# Redesigning a minibinder for 7,8-dihydroneopterin aldolase

The target is 7,8-dihydroneopterin aldolase from Enterobacteriaceae.

Target sequence: MDIIFIKELTIMTYVGVYNWEKNRLQKLVLDLEISWNNQLAAISDNVVNCLNYEIITEVVISLVTGKHFSLIETVAENISDQLISQFKIPWILIKVSKPSAIPQASNVGVIIERGKR

Starting binder: DEEEIKEAKKILRKARKFLKKEVKKGSKRAKKALKIVKKLLKAKDFKKVKGSNLYTKTFKNGDSSLISKNMLIVSDPDDGPLLFVKDGKFRLVQ

A model of the two together, with the target as the first chain:
Amino acid sequence: MDIIFIKELTIMTYVGVYNWEKNRLQKLVLDLEISWNNQLAAISDNVVNCLNYEIITEVVISLVTGKHFSLIETVAENISDQLISQFKIPWILIKVSKPSAIPQASNVGVIIERGKR
Amino acid sequence: DEEEIKEAKKILRKARKFLKKEVKKGSKRAKKALKIVKKLLKAKDFKKVKGSNLYTKTFKNGDSSLISKNMLIVSDPDDGPLLFVKDGKFRLVQ
């Protein structure tokens, strides 16, 4: 199966467990890898068989920007669950990063993998 | 929240109107989507996606939706997304 990716999707949202986080937008950076069989779309040159990553991006943004999350793990789980269920995605890898979370680190985050490649 | 779901059902009624027009034009995907939208309008057990303003519903046959007051996806298990609506723009998904 081929991999379709969305790299460094950057979203400002409310995340974290501390009170100061509840009223301040924070940067989340998302990287998505999605397995998909592109061969039928590529051979036929037919968009009908293509994974619509524009719609996927809109869904991801809506899932992240609604309300406040306590944990980036919940963000990652919500995205994987909804993308798999709505788009018939067989496998997905999601990295959710908080680049400003720890001053001594350039980035911290979570990577999850769901489905069968 | 019943009030948020009531608001979201407004988008379903607009989707029904859009899809009826597309069915008259002969769209098979619109016919599939319309059947699901009619079920969604009668549904009462939407599940909230934690931390978001979105609600989801999955029927026993695998038909599903993700919905808010400004967004709708309607999907079936064979084709995936059939209809996408965002900010008043209605789009049959191919």

All structures and binding effects described here are computed, not measured.

## Ile73 to Leu

What happens when binder Ile73, in strand 3, becomes Leu? Predicted affinity rises, and this design becomes the running best.

Ile rests against target Val59 and Phe87, whereas Leu meets target Gln86 and Phe87. Both are hydrophobic and equally large, but Leu branches farther from the backbone. That shape seems to fit better, even though binder Met71 loses target Ser62 and binder Pro81 loses target Gln86.

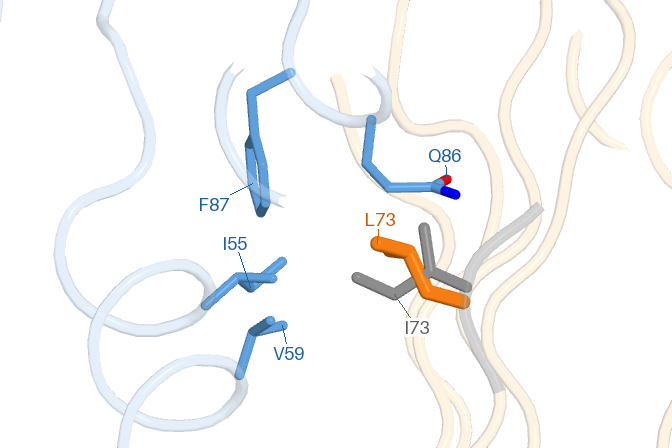
Ile73 to Leu, with the old side chain gray, the new one orange, and target Ile55, Val59, Gln86 and Phe87 blue. The close-ups each come from a single predicted structure, whose polar contacts are dashed; a bond that most other predictions lack is treated as absent in the text.

## Gly51 to Gln and Leu73 to Ser

What if the binder takes Gln at loop position 51 and Ser at 73? Predicted affinity falls sharply.

No reliable pose emerges, so the new contacts are unknown. Ser may be too small and polar to cover target Phe87, while Gln may crowd target Lys67, His68 and Phe69, which Gly only grazes.

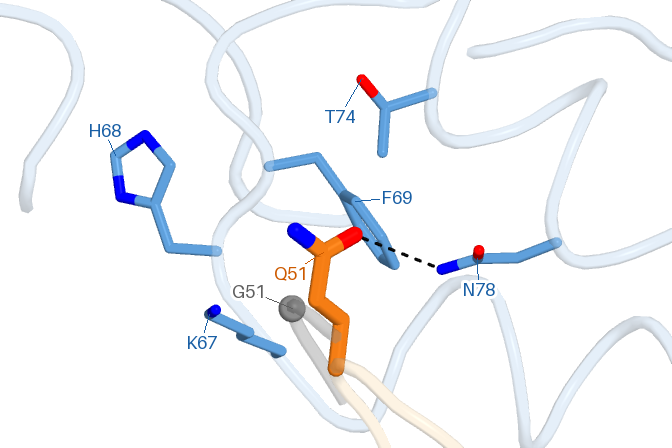
Gly51 to Gln, with target Lys67, His68 and Phe69.

## Thr56 to Ser

Does trimming binder Thr56, in strand 1, to Ser matter? Predicted affinity hardly moves, and Thr stays.

Thr brushes target Gln82 and Gln86, and Ser only the former. The lost methyl group apparently contributes little.

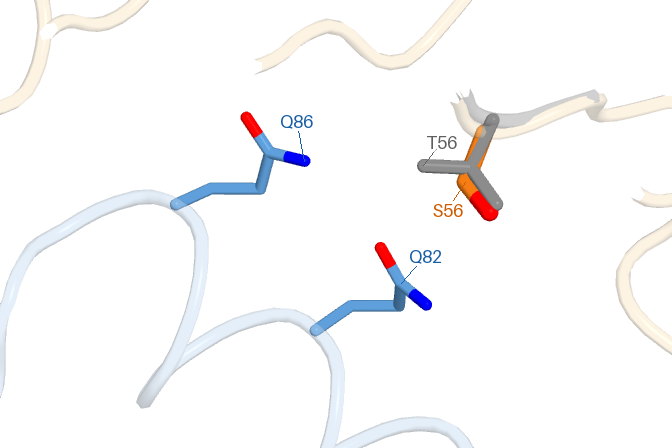
Thr56 to Ser, beside target Gln82 and Gln86.

## Phe84 to Tyr

How does Tyr compare with binder Phe84 in strand 4? The two are expected to bind about equally, so Phe remains.

Either ring lies against target Ile55 and Glu58. The Tyr hydroxyl adds a hydrogen bond to that glutamate, which may merely repay the cost of displacing water.

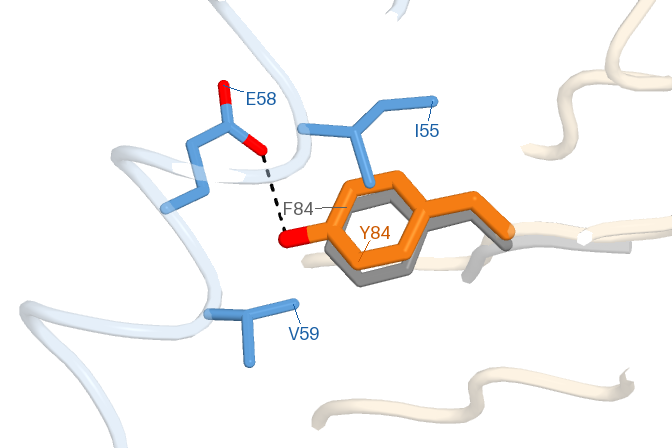
Phe84 to Tyr, with target Ile55, Glu58 and Val59.

## Asp76 to Glu and Pro81 to Ile

What comes of Glu76 and Ile81 in the binder loop after strand 3? This design is expected to be a much weaker binder.

Glu gives up Asp's faint contact with target Lys88. Ile keeps Pro's contact with target Phe87 and adds Ile55, but binder Val93 loses that same isoleucine, and binder Asn53 and Gln94 also shed contacts. Removing the rigid proline may unsettle the loop, though neither replacement is tested alone.

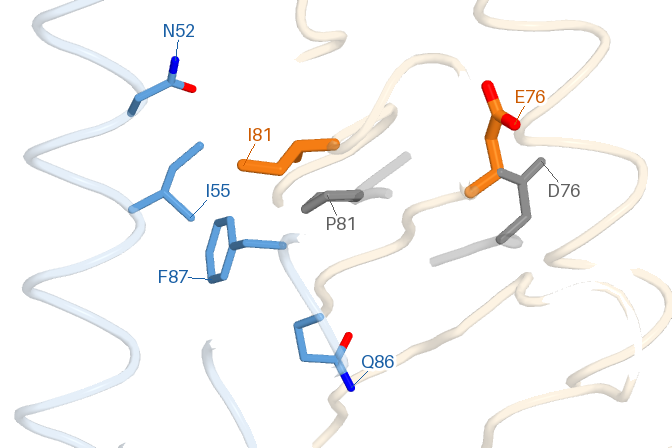
Pro81 to Ile and Asp76 to Glu, with target Ile55, Gln86 and Phe87.

## Leu66 to Phe and Arg91 to Ile

How does the binder fare with Phe66 in strand 2 and Ile91 in strand 5? Its predicted affinity drops steeply.

The new pose is too uncertain to read. Leu had nestled against target Gln82 and Gln86, where a ring may be too bulky. Arg had formed salt bridges with target Glu54 and Glu58, which Ile cannot supply.

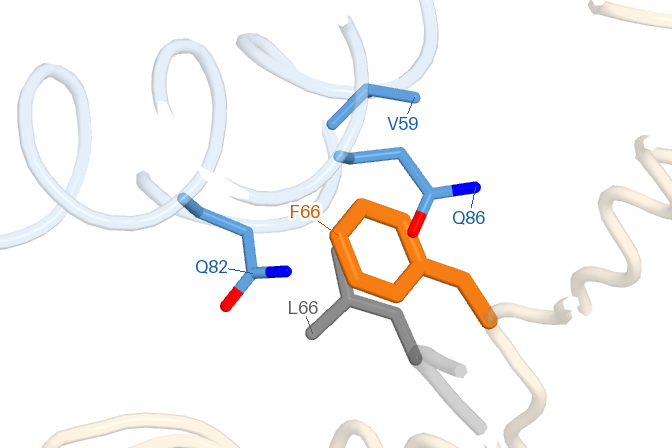
Leu66 to Phe, with target Val59, Gln82 and Gln86.

## Ser64 to Asn and Ser75 to Glu

And if binder Ser64 and Ser75, in strands 2 and 3, become Asn and Glu? A large fall in predicted affinity follows.

Both serines hydrogen-bond to target Gln86, with binder Ser75 also bonding to its backbone. Longer side chains may not fit this close arrangement, although the variant has no dependable pose to confirm it.

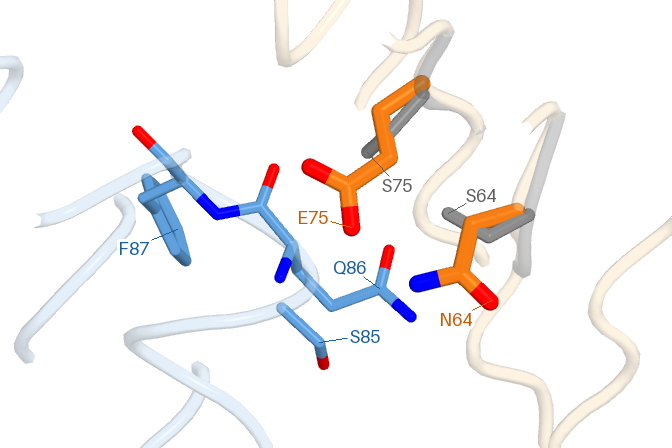
Ser75 to Glu and Ser64 to Asn, laid onto the earlier pose, with target Ser85, Gln86 and Phe87.

## Val49 to His

What does His do in place of binder loop residue Val49? It is expected to make a far weaker binder.

Val sits against target Asn78, but His meets target Leu63 instead. Binder Lys50 loses its backbone hydrogen bond to target Asn78, and binder Glu4 its salt bridge to target Lys67. The polar ring seems to shift the binder, and new backbone bonds to target Lys88 do not compensate.

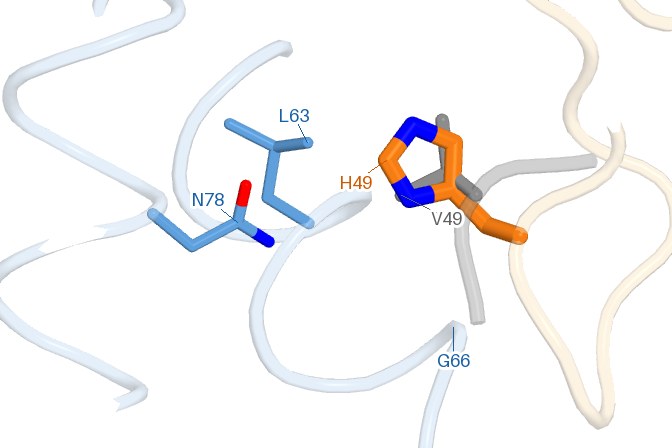
Val49 to His, with the old binder laid onto the new pose, near target Leu63, Gly66 and Asn78.

## Pro77 to Lys and Val93 to Leu

What about the binder loop replacements Pro77 to Lys and Val93 to Leu? The result is expected to be a stronger binder, and both enter the running best.

Their own partners are unchanged: position 77 skims target Lys88, and position 93 rests on target Ile55. Elsewhere, hydrogen bonds appear from binder Thr56, the Gly62 backbone and Lys86 to target Gln82, Lys88 and Ser62, respectively. The interface may settle differently, but either replacement could be responsible.

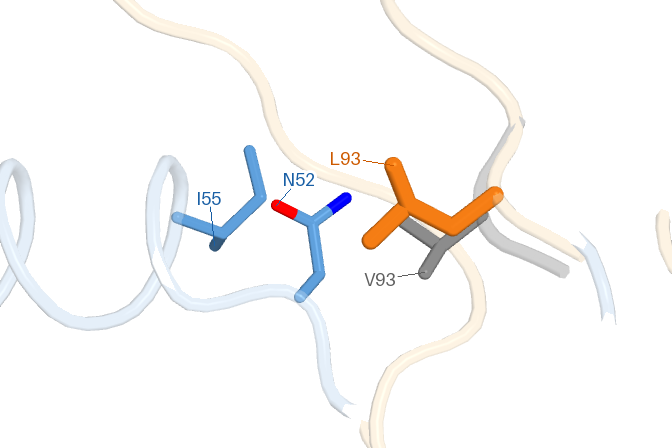
Val93 to Leu, with target Asn52 and Ile55.

## Ile5 to Leu and Asp76 to Asn

Do Leu5 in the binder's first helix and Asn76 in its loop change anything? Predicted affinity stays about level, and neither is kept.

Position 5 makes no lasting target contact, and position 76 only grazes target Lys88, charged or not. Binder Lys86 loses its hydrogen bond to target Ser62, apparently at little cost.

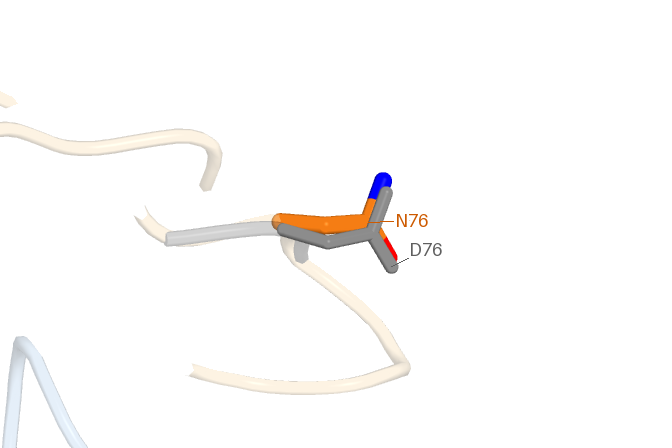
Asp76 to Asn, with no target residue close enough to draw.

## Lys48 to Tyr and Val49 to Ile

What follows when binder loop neighbours Lys48 and Val49 become Tyr and Ile? Predicted affinity rises, making this the running best.

Lys had placed a positive charge near target Lys67, which neutral Tyr merely brushes. Ile retains Val's contact with target Asn78 and extends to Leu63 and Gln82. Binder Gly51 also gains a backbone-to-backbone hydrogen bond with target His68. Less repulsion and fuller packing could both contribute.

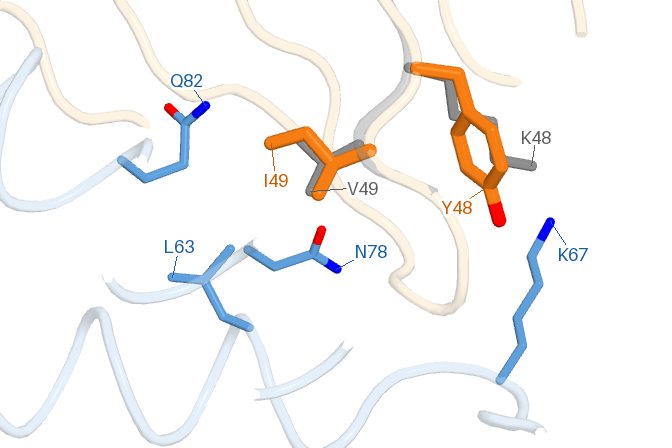
Val49 to Ile and Lys48 to Tyr, with target Leu63, Lys67, Asn78 and Gln82.

## Ile49 to Val and Leu66 to Gln

What if binder Ile49 returns to Val while Leu66 becomes Gln? The design is expected to bind much more weakly.

Val no longer reaches target Leu63. Gln stays against target Gln86 but trades packing on target Gln82 for a hydrogen bond, while binder Gly51, Thr56 and Ser75 lose hydrogen bonds. A polar group may be a poor substitute for Leu here, though the shorter Val could share the blame.

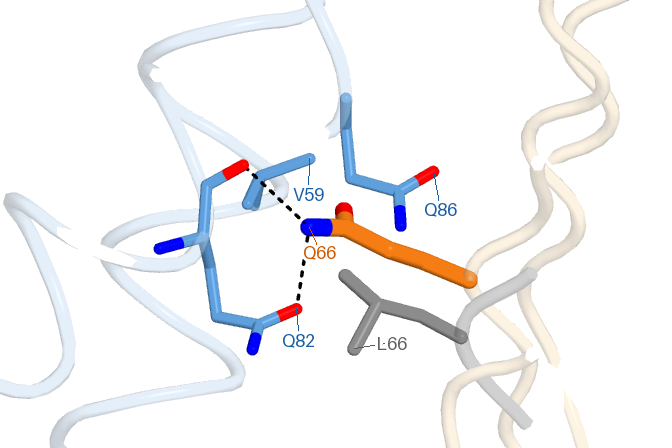
Leu66 to Gln, with target Val59, Gln82 and Gln86.

## Leu66 to Ser and Arg91 to Ile

How does binder Ser66 pair with Ile91? Predicted affinity falls a long way.

Ser scarcely reaches target Gln82 and Gln86, which Leu covered. Ile forfeits the salt bridges to target Glu54 and Glu58 and finds no stable partner. The binder loop around Gly51 also rearranges its hydrogen bonds. Lost packing and lost charge pairing are both plausible causes.

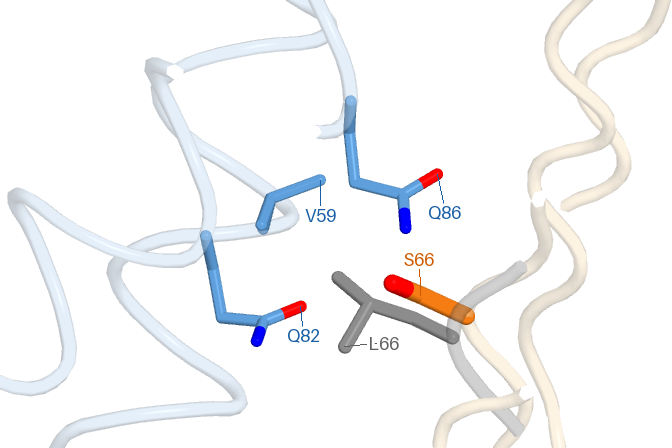
Leu66 to Ser, with target Val59, Gln82 and Gln86.

## Gly80 to Thr and Lys86 to Asp

What is the effect of Thr80 in a binder loop with Asp86 in strand 4? A much weaker binder is expected.

Gly lightly touches target Gln86 and Lys88, as Lys does target Glu58 and Ser62. With no trustworthy new pose, contacts explain little. Thr might strain the loop, and Asp might repel target Glu58.

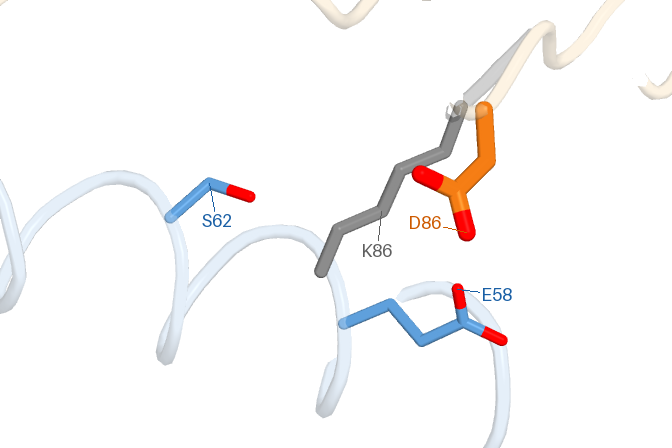
Lys86 to Asp, laid onto the earlier pose, with target Glu58 and Ser62.

## Ser52 to Gln and Thr56 to His

Where do Gln at loop position 52 and His at 56 leave the binder? Its predicted affinity ends up far below that of the running best.

Unlike the loosely engaged Ser, Gln presses on target Leu63 and Phe69 and hydrogen-bonds to the target backbone. However, binder Gly51 loses its backbone bond to target Lys67, and His touches target Gln82 without Thr's hydrogen bond. The added bulk may displace the loop.

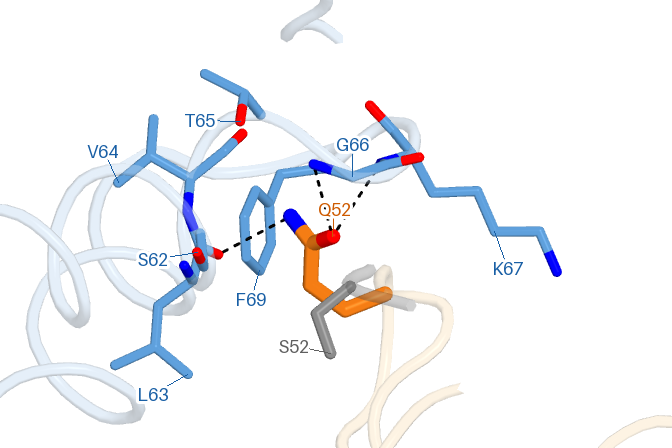
Ser52 to Gln, with target Leu63, Val64, Lys67 and Phe69.

## Gly51 to Ile

What happens when binder Gly51 alone becomes Ile? Predicted affinity drops heavily.

Ile adds packing against target Phe69, Thr74 and Asn78 and keeps the backbone bond to target Lys67, but not to His68. Binder Ile49 loses target Leu63 and Asn78, and binder Glu4 loses its salt bridge. Having no side chain probably lets Gly seat the surrounding loop better.

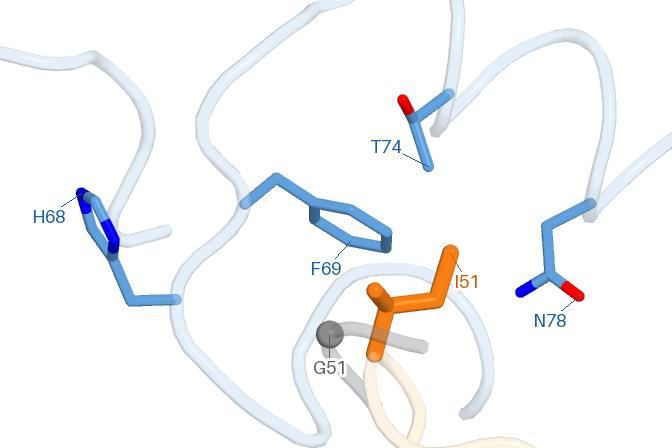
Gly51 to Ile, with target His68, Phe69, Thr74 and Asn78.

## Lys50 to Arg and Gly80 to Asp

How do Arg50 and Asp80 behave in the binder's loops? Predicted affinity falls.

Arg preserves Lys's backbone bond to target Asn78, and Asp engages target Lys88 more closely than Gly. Yet binder Gly62 loses its backbone bond to that lysine, and binder Thr56 its bond to target Gln82. Asp may divert the lysine, though its effect is not isolated.

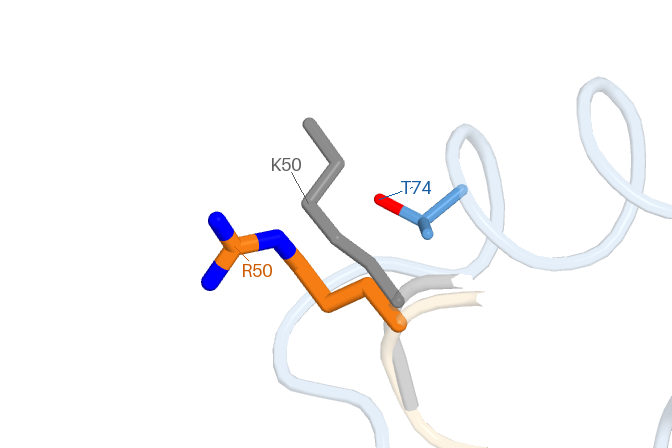
Lys50 to Arg, near target Thr74.

## Leu72 to Ile and Phe84 to Tyr

Does binder Tyr84 act differently alongside Ile72 in strand 3? Predicted affinity is essentially unchanged, and neither is adopted.

Position 72 has no persistent target contact either way. Tyr again hydrogen-bonds to target Glu58, perhaps offset by lost salt bridges from binder Arg91 to that glutamate and from binder Glu4 to target Lys67.

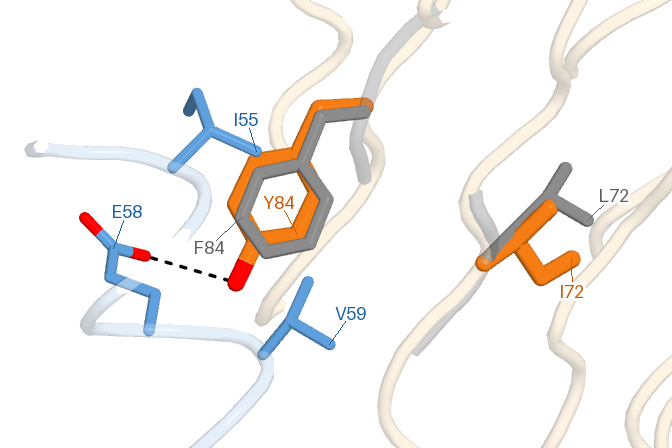
Phe84 to Tyr and Leu72 to Ile, with target Ile55, Glu58 and Val59.

## The overall best design

The best design carries Lys48 to Tyr, Val49 to Ile, Ile73 to Leu, Pro77 to Lys and Val93 to Leu. Its interface is confidently modelled, and it is expected to be a far stronger binder than the starting design.

Final binder: DEEEIKEAKKILRKARKFLKKEVKKGSKRAKKALKIVKKLLKAKDFKYIKGSNLYTKTFKNGDSSLISKNMLLVSDKDDGPLLFVKDGKFRLLQ

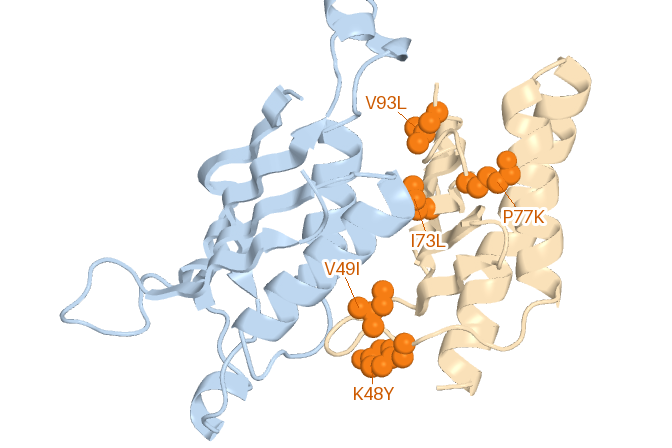
The final complex, with the target pale blue, the binder pale orange, and side chains that differ from the start as orange spheres.

## What this target wants from a binder

The predictions favor well-fitted hydrophobic side chains along the target's helices. Binder Ile49 covers target Leu63, Asn78 and Gln82, and binder Leu54 meets target Ser62 and Leu63. Binder Leu66, Leu73 and Pro81 together cover target Gln82, Gln86 and Phe87. Target Ile55 takes binder Leu93 and either Phe or Tyr at 84.

Around this packing, they favor small serines at binder positions 64 and 75 for target Gln86, and a positive Arg91 facing target Glu54 and Glu58. Binder Gly51 suits backbone pairing with target Lys67 and His68, while a neutral binder residue at 48 avoids repelling that lysine.

They disfavor His at binder position 49, bulk at 51, polar replacements at 66 or 73, and the loss of Gly80 or Pro81, although the evidence at 66, 73, 80 and 81 comes from paired replacements. Extra contacts alone are a poor guide: several larger side chains gain them while their neighbours lose contacts, and predicted affinity falls.